Mutating a minibinder against riboflavin kinase

The target was riboflavin kinase from Actinopteri, possibly a single domain of it.

Target sequence: SEVQGMKNLPYFCRGEVIRGFGRGSKELGIPTANFPDSVVDNLPADICTGIYYGWACVGNGDVHKMVMSIGWNPYYKNTKKSMEAHIIHTYKEDFYGEMLSIVIVGYIRPEKSFDSLDALIAAIHSDIEEAQKRLDLPDCRKLREDNFFRTSANQIMNGH

Starting binder: MKELKEKFMKLVFAEDFFPFREARRSVRNFIEKAESEEELNALIEEVSKYAPDFKEFYEKLNQ

Folding the sequences together gives this model.
Amino acid sequence: SEVQGMKNLPYFCRGEVIRGFGRGSKELGIPTANFPDSVVDNLPADICTGIYYGWACVGNGDVHKMVMSIGWNPYYKNTKKSMEAHIIHTYKEDFYGEMLSIVIVGYIRPEKSFDSLDALIAAIHSDIEEAQKRLDLPDCRKLREDNFFRTSANQIMNGH
Amino acid sequence: MKELKEKFMKLVFAEDFFPFREARRSVRNFIEKAESEEELNALIEEVSKYAPDFKEFYEKLNQ
């Protein structure tokens, strides 16, 4: 499976959701949340940039399917990655400042340049569809039930 | 023309209007390729197709 093709996947982490983009991305129907630099700094180096799929849980809520973008931010004059998640679920309220727990399960594709806005939007929706299909596979569904999501955030032991 | 592009860039990057870095990078490239106000306005209209309130946000930055 795709999980067996990368050494550091599945990758479990959590952090407080920082505010930054809910307004605009919500208007496009694809609200996203960012992890803080502290979470990004701990990301293993061989988890490269690209589009990923996985599971996500806000606070003590239900575990939902997720698409994650991992990219570089060249404008800050350092080589820090960014981690942005779109959780495939409609929340009634913003969850900025909530604890977000995730598992990155697999890789979908590298980042691309697009010739039009239509192509860009279609690609994001295609990623969402691909994530949903892959996460319904038995090996991926097992990770939704991982004890990581059932224990309190302050008691979780990531394999460091 | 330069001022209009800077304003659009502000919405893309500083206000986090678009999801994902890939999207923001792509829109940045579209803005940079525009060679006239007509082309830039066409891009604004195209974005408004997907985000109906975008034009209002853009116009507020013109104030």

The structures and binding effects described here, however plausible, were computed rather than measured.

1. If the binder took on F17K, its engagement with the target was likely to be impaired. Phe17, in a binder loop, had rested against target Gly24 and formed a backbone hydrogen bond with target Ser25. Lysine kept neither contact and only grazed target Leu28, suggesting that the ring helped seat the loop.

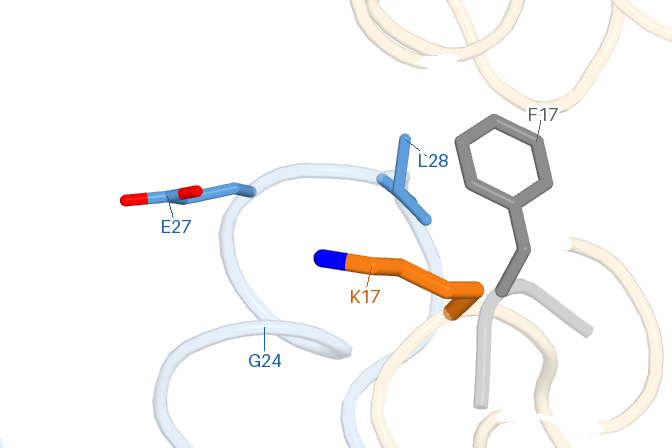
F17K near target Gly24, Glu27 and Leu28, with the old side chain gray, the new one orange and target residues blue. Here and below, any dashes link polar atoms that lie close in one sampled model; the text counts only contacts that most of the models share.

2. Next to the starting design, the Y50I variant was predicted to bind worse. Tyr50, in the binder's third helix, had touched target Leu117, Asp118 and Ile121 and hydrogen-bonded to Asp118. Isoleucine reached only Ile121, probably because it lacked the ring's length and hydroxyl group.

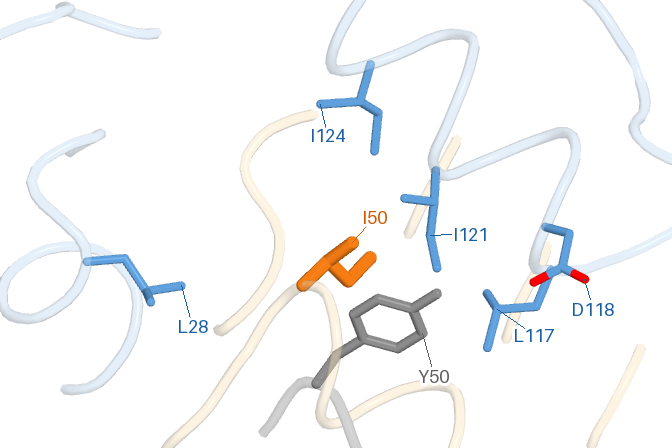
Y50I near target Leu117, Asp118 and Ile121.

3. Modelled binding by the E46L variant trailed that of the starting design. In the binder's third helix, leucine kept the contact with target Leu117 and removed a negative charge beside target Asp118. That apparent relief may have been outweighed elsewhere, since binder Arg21 and Tyr50 lost packing against target Trp72 and Asp118, respectively.

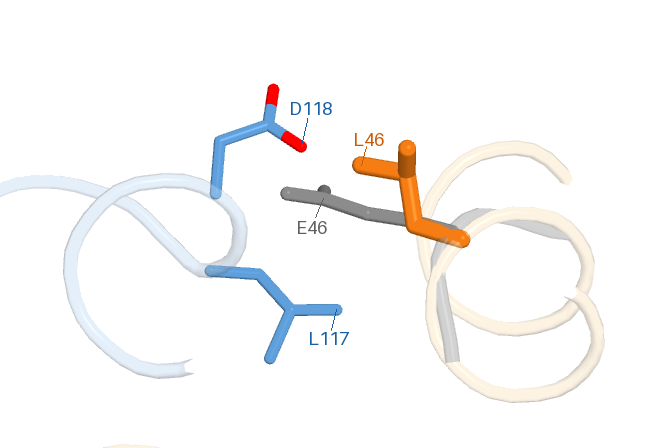
E46L near target Leu117 and Asp118, with the old binder laid onto the new pose.

4. With D16V, F18L and F54M, the binder ended up with far worse predicted binding. In the binder's loop, Phe18 had leaned on target Leu28, while Asp16 had hardly met the target, like Phe54 in the fourth helix. The variant could not be placed reliably, so the cause stayed unclear.

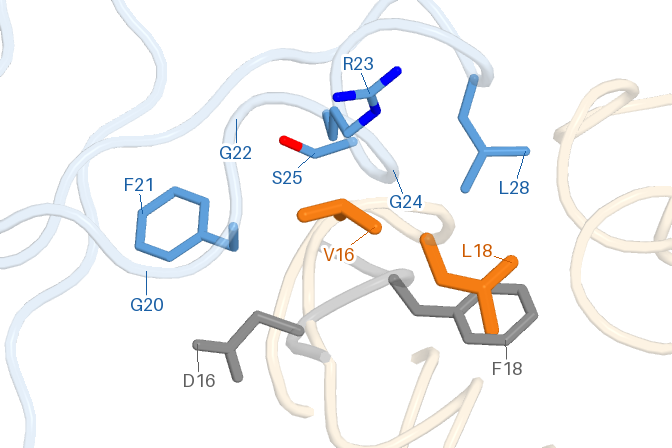
D16V and F18L, laid onto the earlier pose, near target Gly20, Ser25 and Leu28.

5. The model suggested that E22K left affinity lower than before. Glu22, in the binder's second helix, had formed a salt bridge with target Arg109 and a hydrogen bond to the target's Lys112 backbone. Lysine merely lay against target Glu111 and Lys112, and the binder shifted. An acid apparently suited this spot despite the nearby target Asp127.

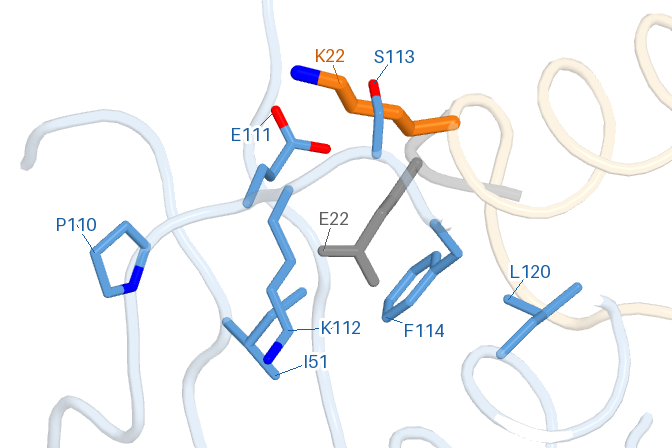
E22K near target Glu111, Lys112 and Phe114.

6. If the binder took on F20R, E22D and F30Y, its engagement was expected to be severely impaired. Binder Phe20 had nestled among target Thr32, Ser69, Glu84 and His86, and binder Phe30 along target Phe114 to Leu117. Added polarity at either site, or a shorter acid facing target Arg109, could have hurt, but no dependable structure emerged.

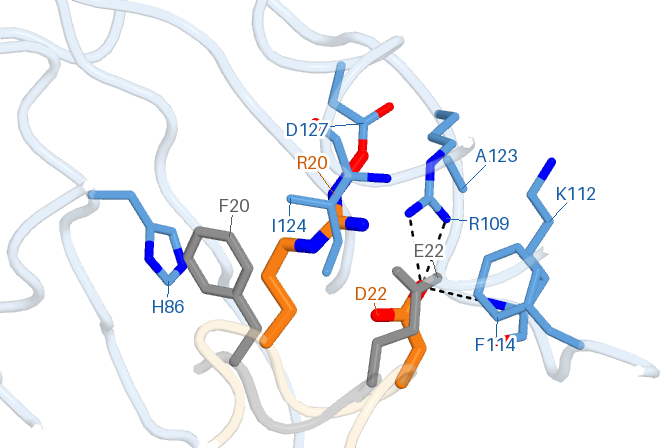
F20R and E22D near target His86, Arg109 and Lys112.

7. Next to the starting design, the S26N variant was predicted to bind better. Ser26, in the binder's second helix, had only skimmed the target. Asparagine hydrogen-bonded to the backbone of target Lys112 and Phe114 and fitted against target Ser113, Phe114 and Leu120. Its longer amide side chain probably bridged a gap that serine could not. S26N was carried forward.

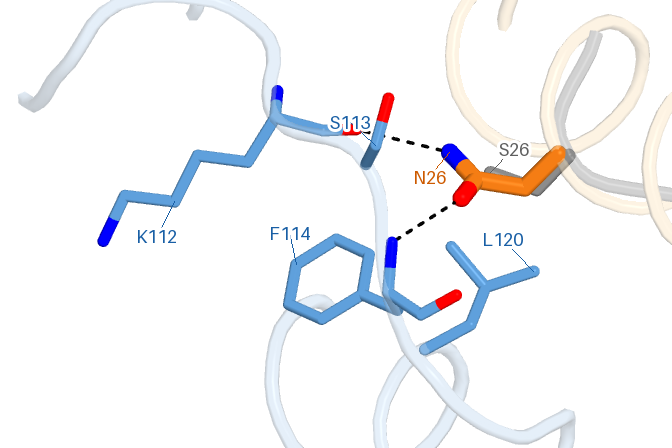
S26N near target Lys112, Ser113, Phe114 and Leu120.

8. Computed binding by the F17V, E46W and Y50I variant trailed that of the best design so far. Binder Trp46 gained a hydrogen bond to target Asp118, but Ile50 gave up nearly all of tyrosine's contacts, and binder Val17 lost target Gly24. The new ring apparently could not offset these losses.

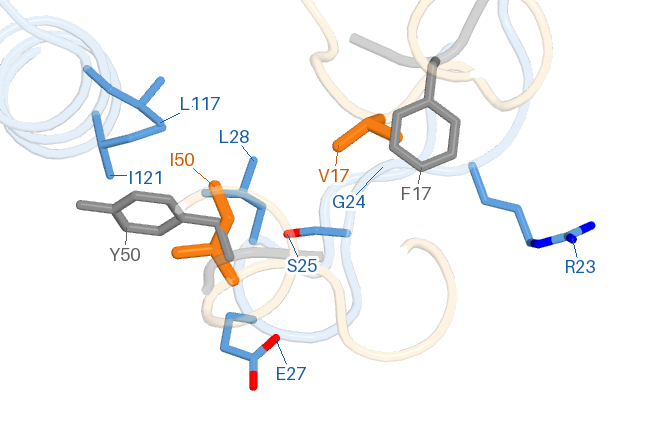
Y50I and F17V near target Gly24, Ser25, Leu117 and Ile121.

9. As for F17N, P19L and R21F, the binder ended up binding worse in the model. Binder Asn17 traded target Gly24 and Ser25 for Arg19, and binder Leu19 lost proline's contacts with target Leu28 and Ile30. Binder Phe21 found new packing but gave up the salt bridge to target Glu111. The effects could not be separated.

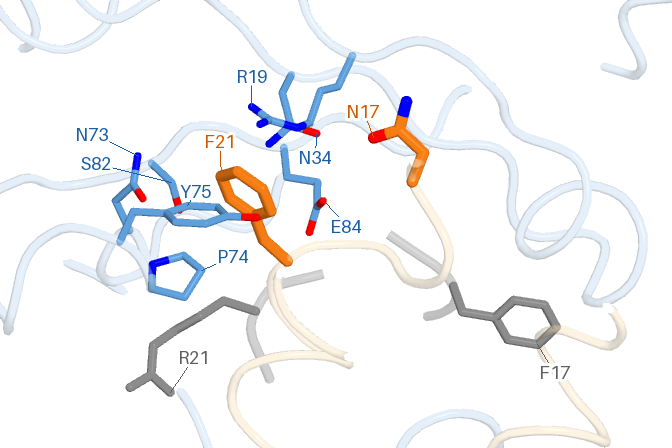
R21F and F17N near target Arg19, Asn73, Pro74 and Tyr75.

10. The model suggested that D16Q, R21Q and N29R left affinity higher than before. Binder Gln16 lost a salt bridge to target Arg19 but removed a like charge near target Glu84. Binder Gln21 kept only target Pro74, while binder Arg25 took over the hydrogen bond to the target's Trp72 backbone, releasing target Lys112 and Ser113. Binder Arg29 reached the target's Phe114 backbone with a new hydrogen bond. No mutation could be credited alone, and all three were carried forward.

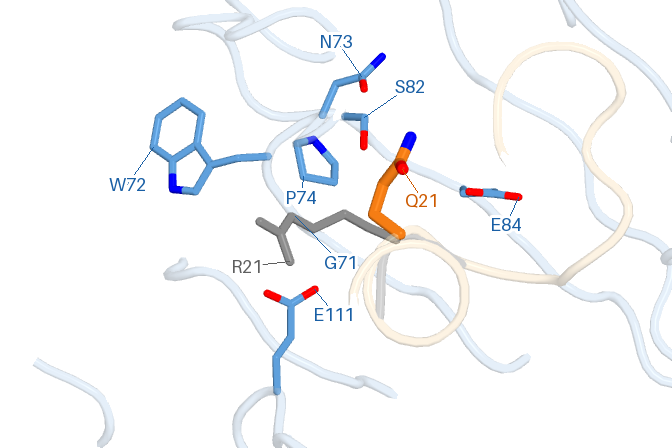
R21Q near target Trp72, Pro74, Glu84 and Glu111.

11. If the binder took on P19M, F20Y and V47L, its engagement was likely to be greatly impaired. Binder Tyr20 retained only target Ser69 among phenylalanine's partners, perhaps because the pocket accommodated a hydroxyl poorly. Binder Met19 exchanged target Ile30 for Thr32, while binder Leu47 still touched target Leu117.

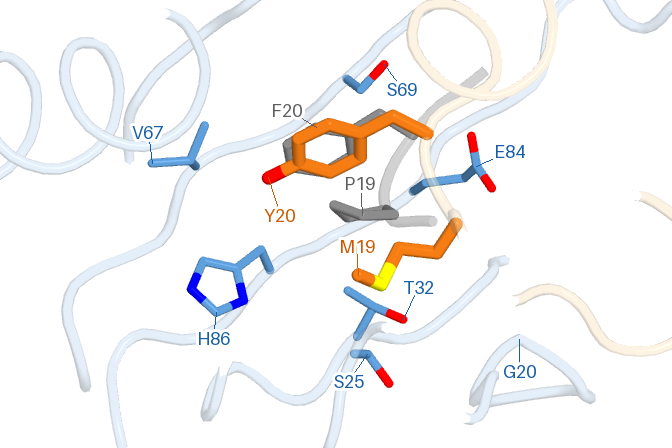
F20Y and P19M near target Thr32, Val67, Ser69 and His86.

12. Next to the best design so far, the A23V, R24K and F30V variant was predicted to bind far worse. Along the binder's second helix, Val23 still met target Leu120, but Lys24 lost the salt bridge to target Glu84, and Val30 made no lasting contact. Keeping charge or hydrophobicity seemed insufficient without the original reach and shape.

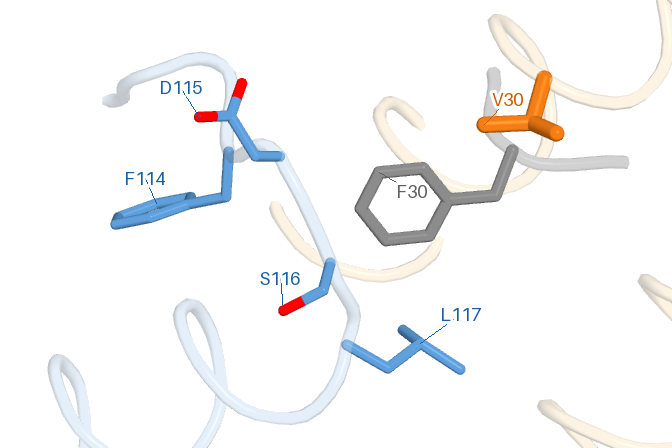
F30V near target Phe114, Asp115, Ser116 and Leu117.

13. Predicted binding by the P19M, F20Y and A23G variant fell far behind that of the best design so far. Binder Met19 gained packing, but Tyr20 again lost target Val67, Glu84 and His86, and binder Gly23 scarcely reached target Leu120. The pair shared with variant 11 looked suspect, though neither mutation was tested alone.

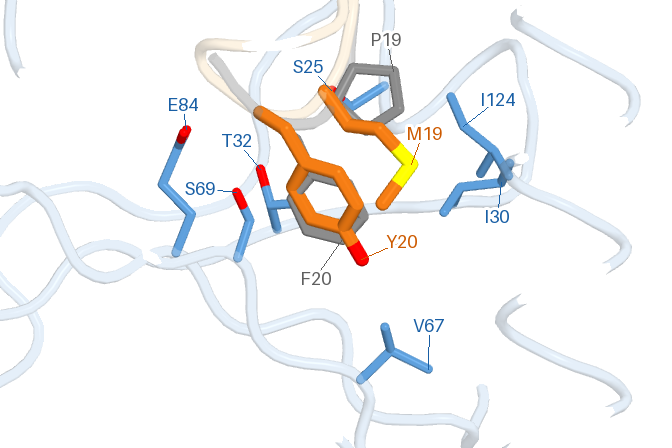
F20Y and P19M near target Ile30, Thr32, Ser69 and Ile124.

14. With Q21F, R25G and V27A, the binder ended up with far weaker computed binding. Binder Phe21 found target Trp72, Asn73 and Ser82, and binder Val27 had little contact to lose. Gly25, however, erased the binder arginine's links to target Trp72, Pro74 and Glu111, and may also have loosened the second helix.

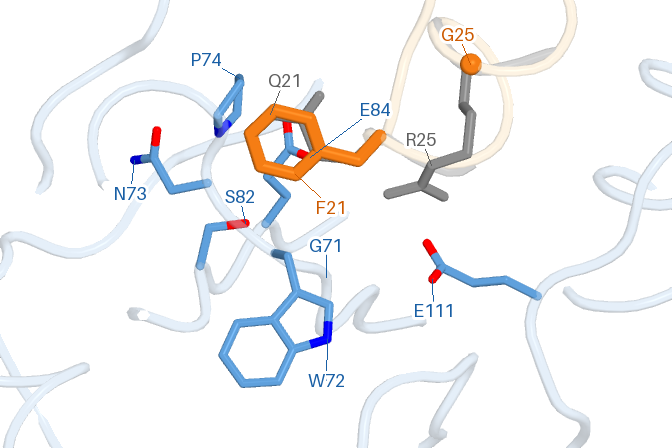
Q21F and R25G near target Trp72, Pro74 and Glu111.

15. The model suggested that R25Q, F30A and A51G left affinity much lower than before. Neutral binder Gln25 lost the salt bridge to target Glu111, binder Ala30 no longer covered target Phe114 to Leu117, and binder Gly51 lost target Leu28. Each shortened side chain could have contributed.

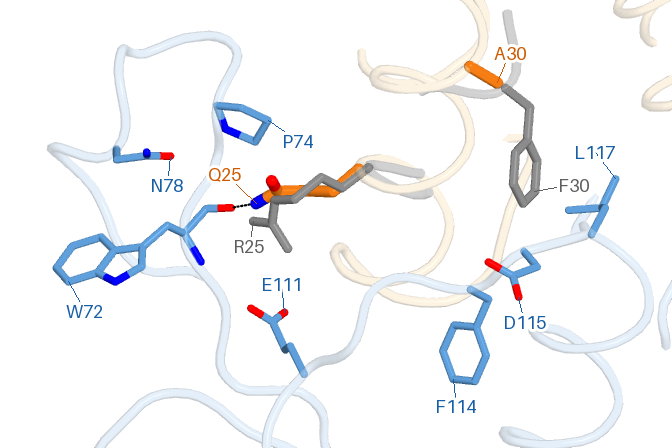
R25Q and F30A near target Trp72, Glu111, Phe114 and Leu117.

16. If the binder took on F20L, its engagement was expected to be sharply impaired. Binder Phe20 had contacted target Thr32, Val67, Ser69, Glu84 and His86. Leucine only brushed Ser69 and Glu84, and its backbone no longer hydrogen-bonded to Glu84. This single mutation implied that the pocket needed a broad, flat ring as well as hydrophobicity.

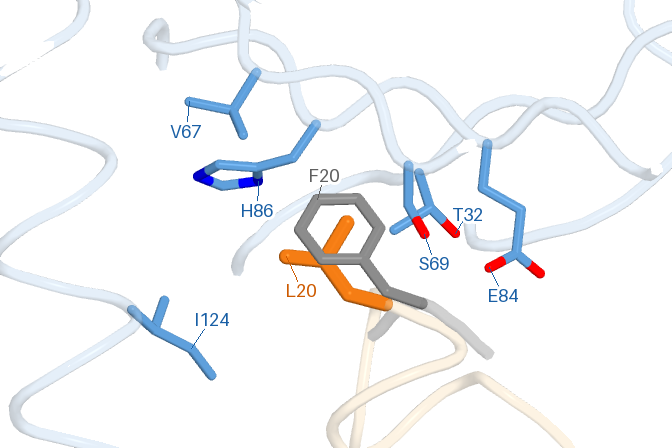
F20L near target Thr32, Val67, Ser69, Glu84 and His86.

17. Next to the best design so far, the F17L, Q21P and V47L variant was predicted to bind worse. Binder Leu17 kept the backbone bond to target Ser25 but lost Gly24, as every replacement there had. Binder Pro21 touched target Glu84 instead of Pro74, and binder Leu47 stayed on target Leu117. Poorer loop packing was one possible cause.

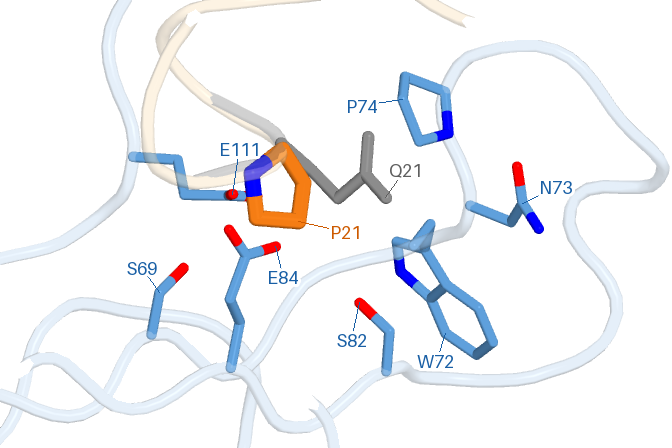
Q21P near target Trp72, Pro74 and Glu84.

The best design overall was variant 10, which combined D16Q, R21Q, S26N and N29R. It had a confidently modelled interface and was predicted to bind far better than the start.

Final binder: MKELKEKFMKLVFAEQFFPFQEARRNVRRFIEKAESEEELNALIEEVSKYAPDFKEFYEKLNQ

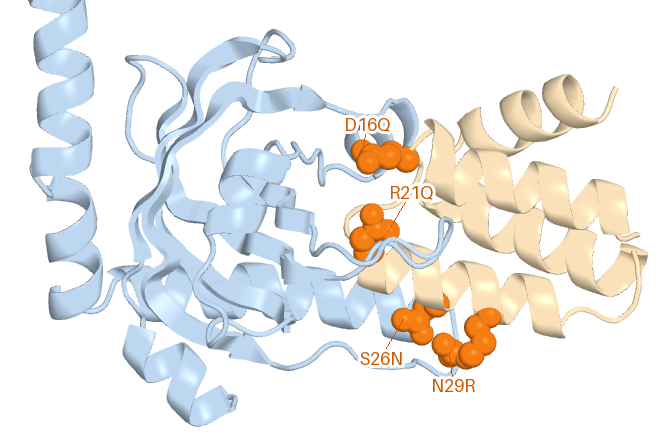
The final complex, with the target pale blue, the binder pale orange and side chains that differ from the start as orange spheres.

The predictions favored a binder anchored by aromatic rings: Phe20 in the pocket around target Val67 and His86, Phe17 against target Gly24, and Tyr50 at target Leu117 and Asp118. They also favored well-placed polar groups on the binder's second helix, with Glu22 facing target Arg109 and Asn26 bonding to the target backbone at Lys112 and Phe114. Combined mutations gave less direct support to binder Pro19, a large ring at position 30, arginines at 24 and 25 facing target Glu84 and Glu111, and the binder trio of Gln16, Gln21 and Arg29. The changes to avoid were shrinking the anchoring rings, reversing the charge at binder position 22, and swapping binder Glu46 for a hydrophobic residue merely because it sat near another acid.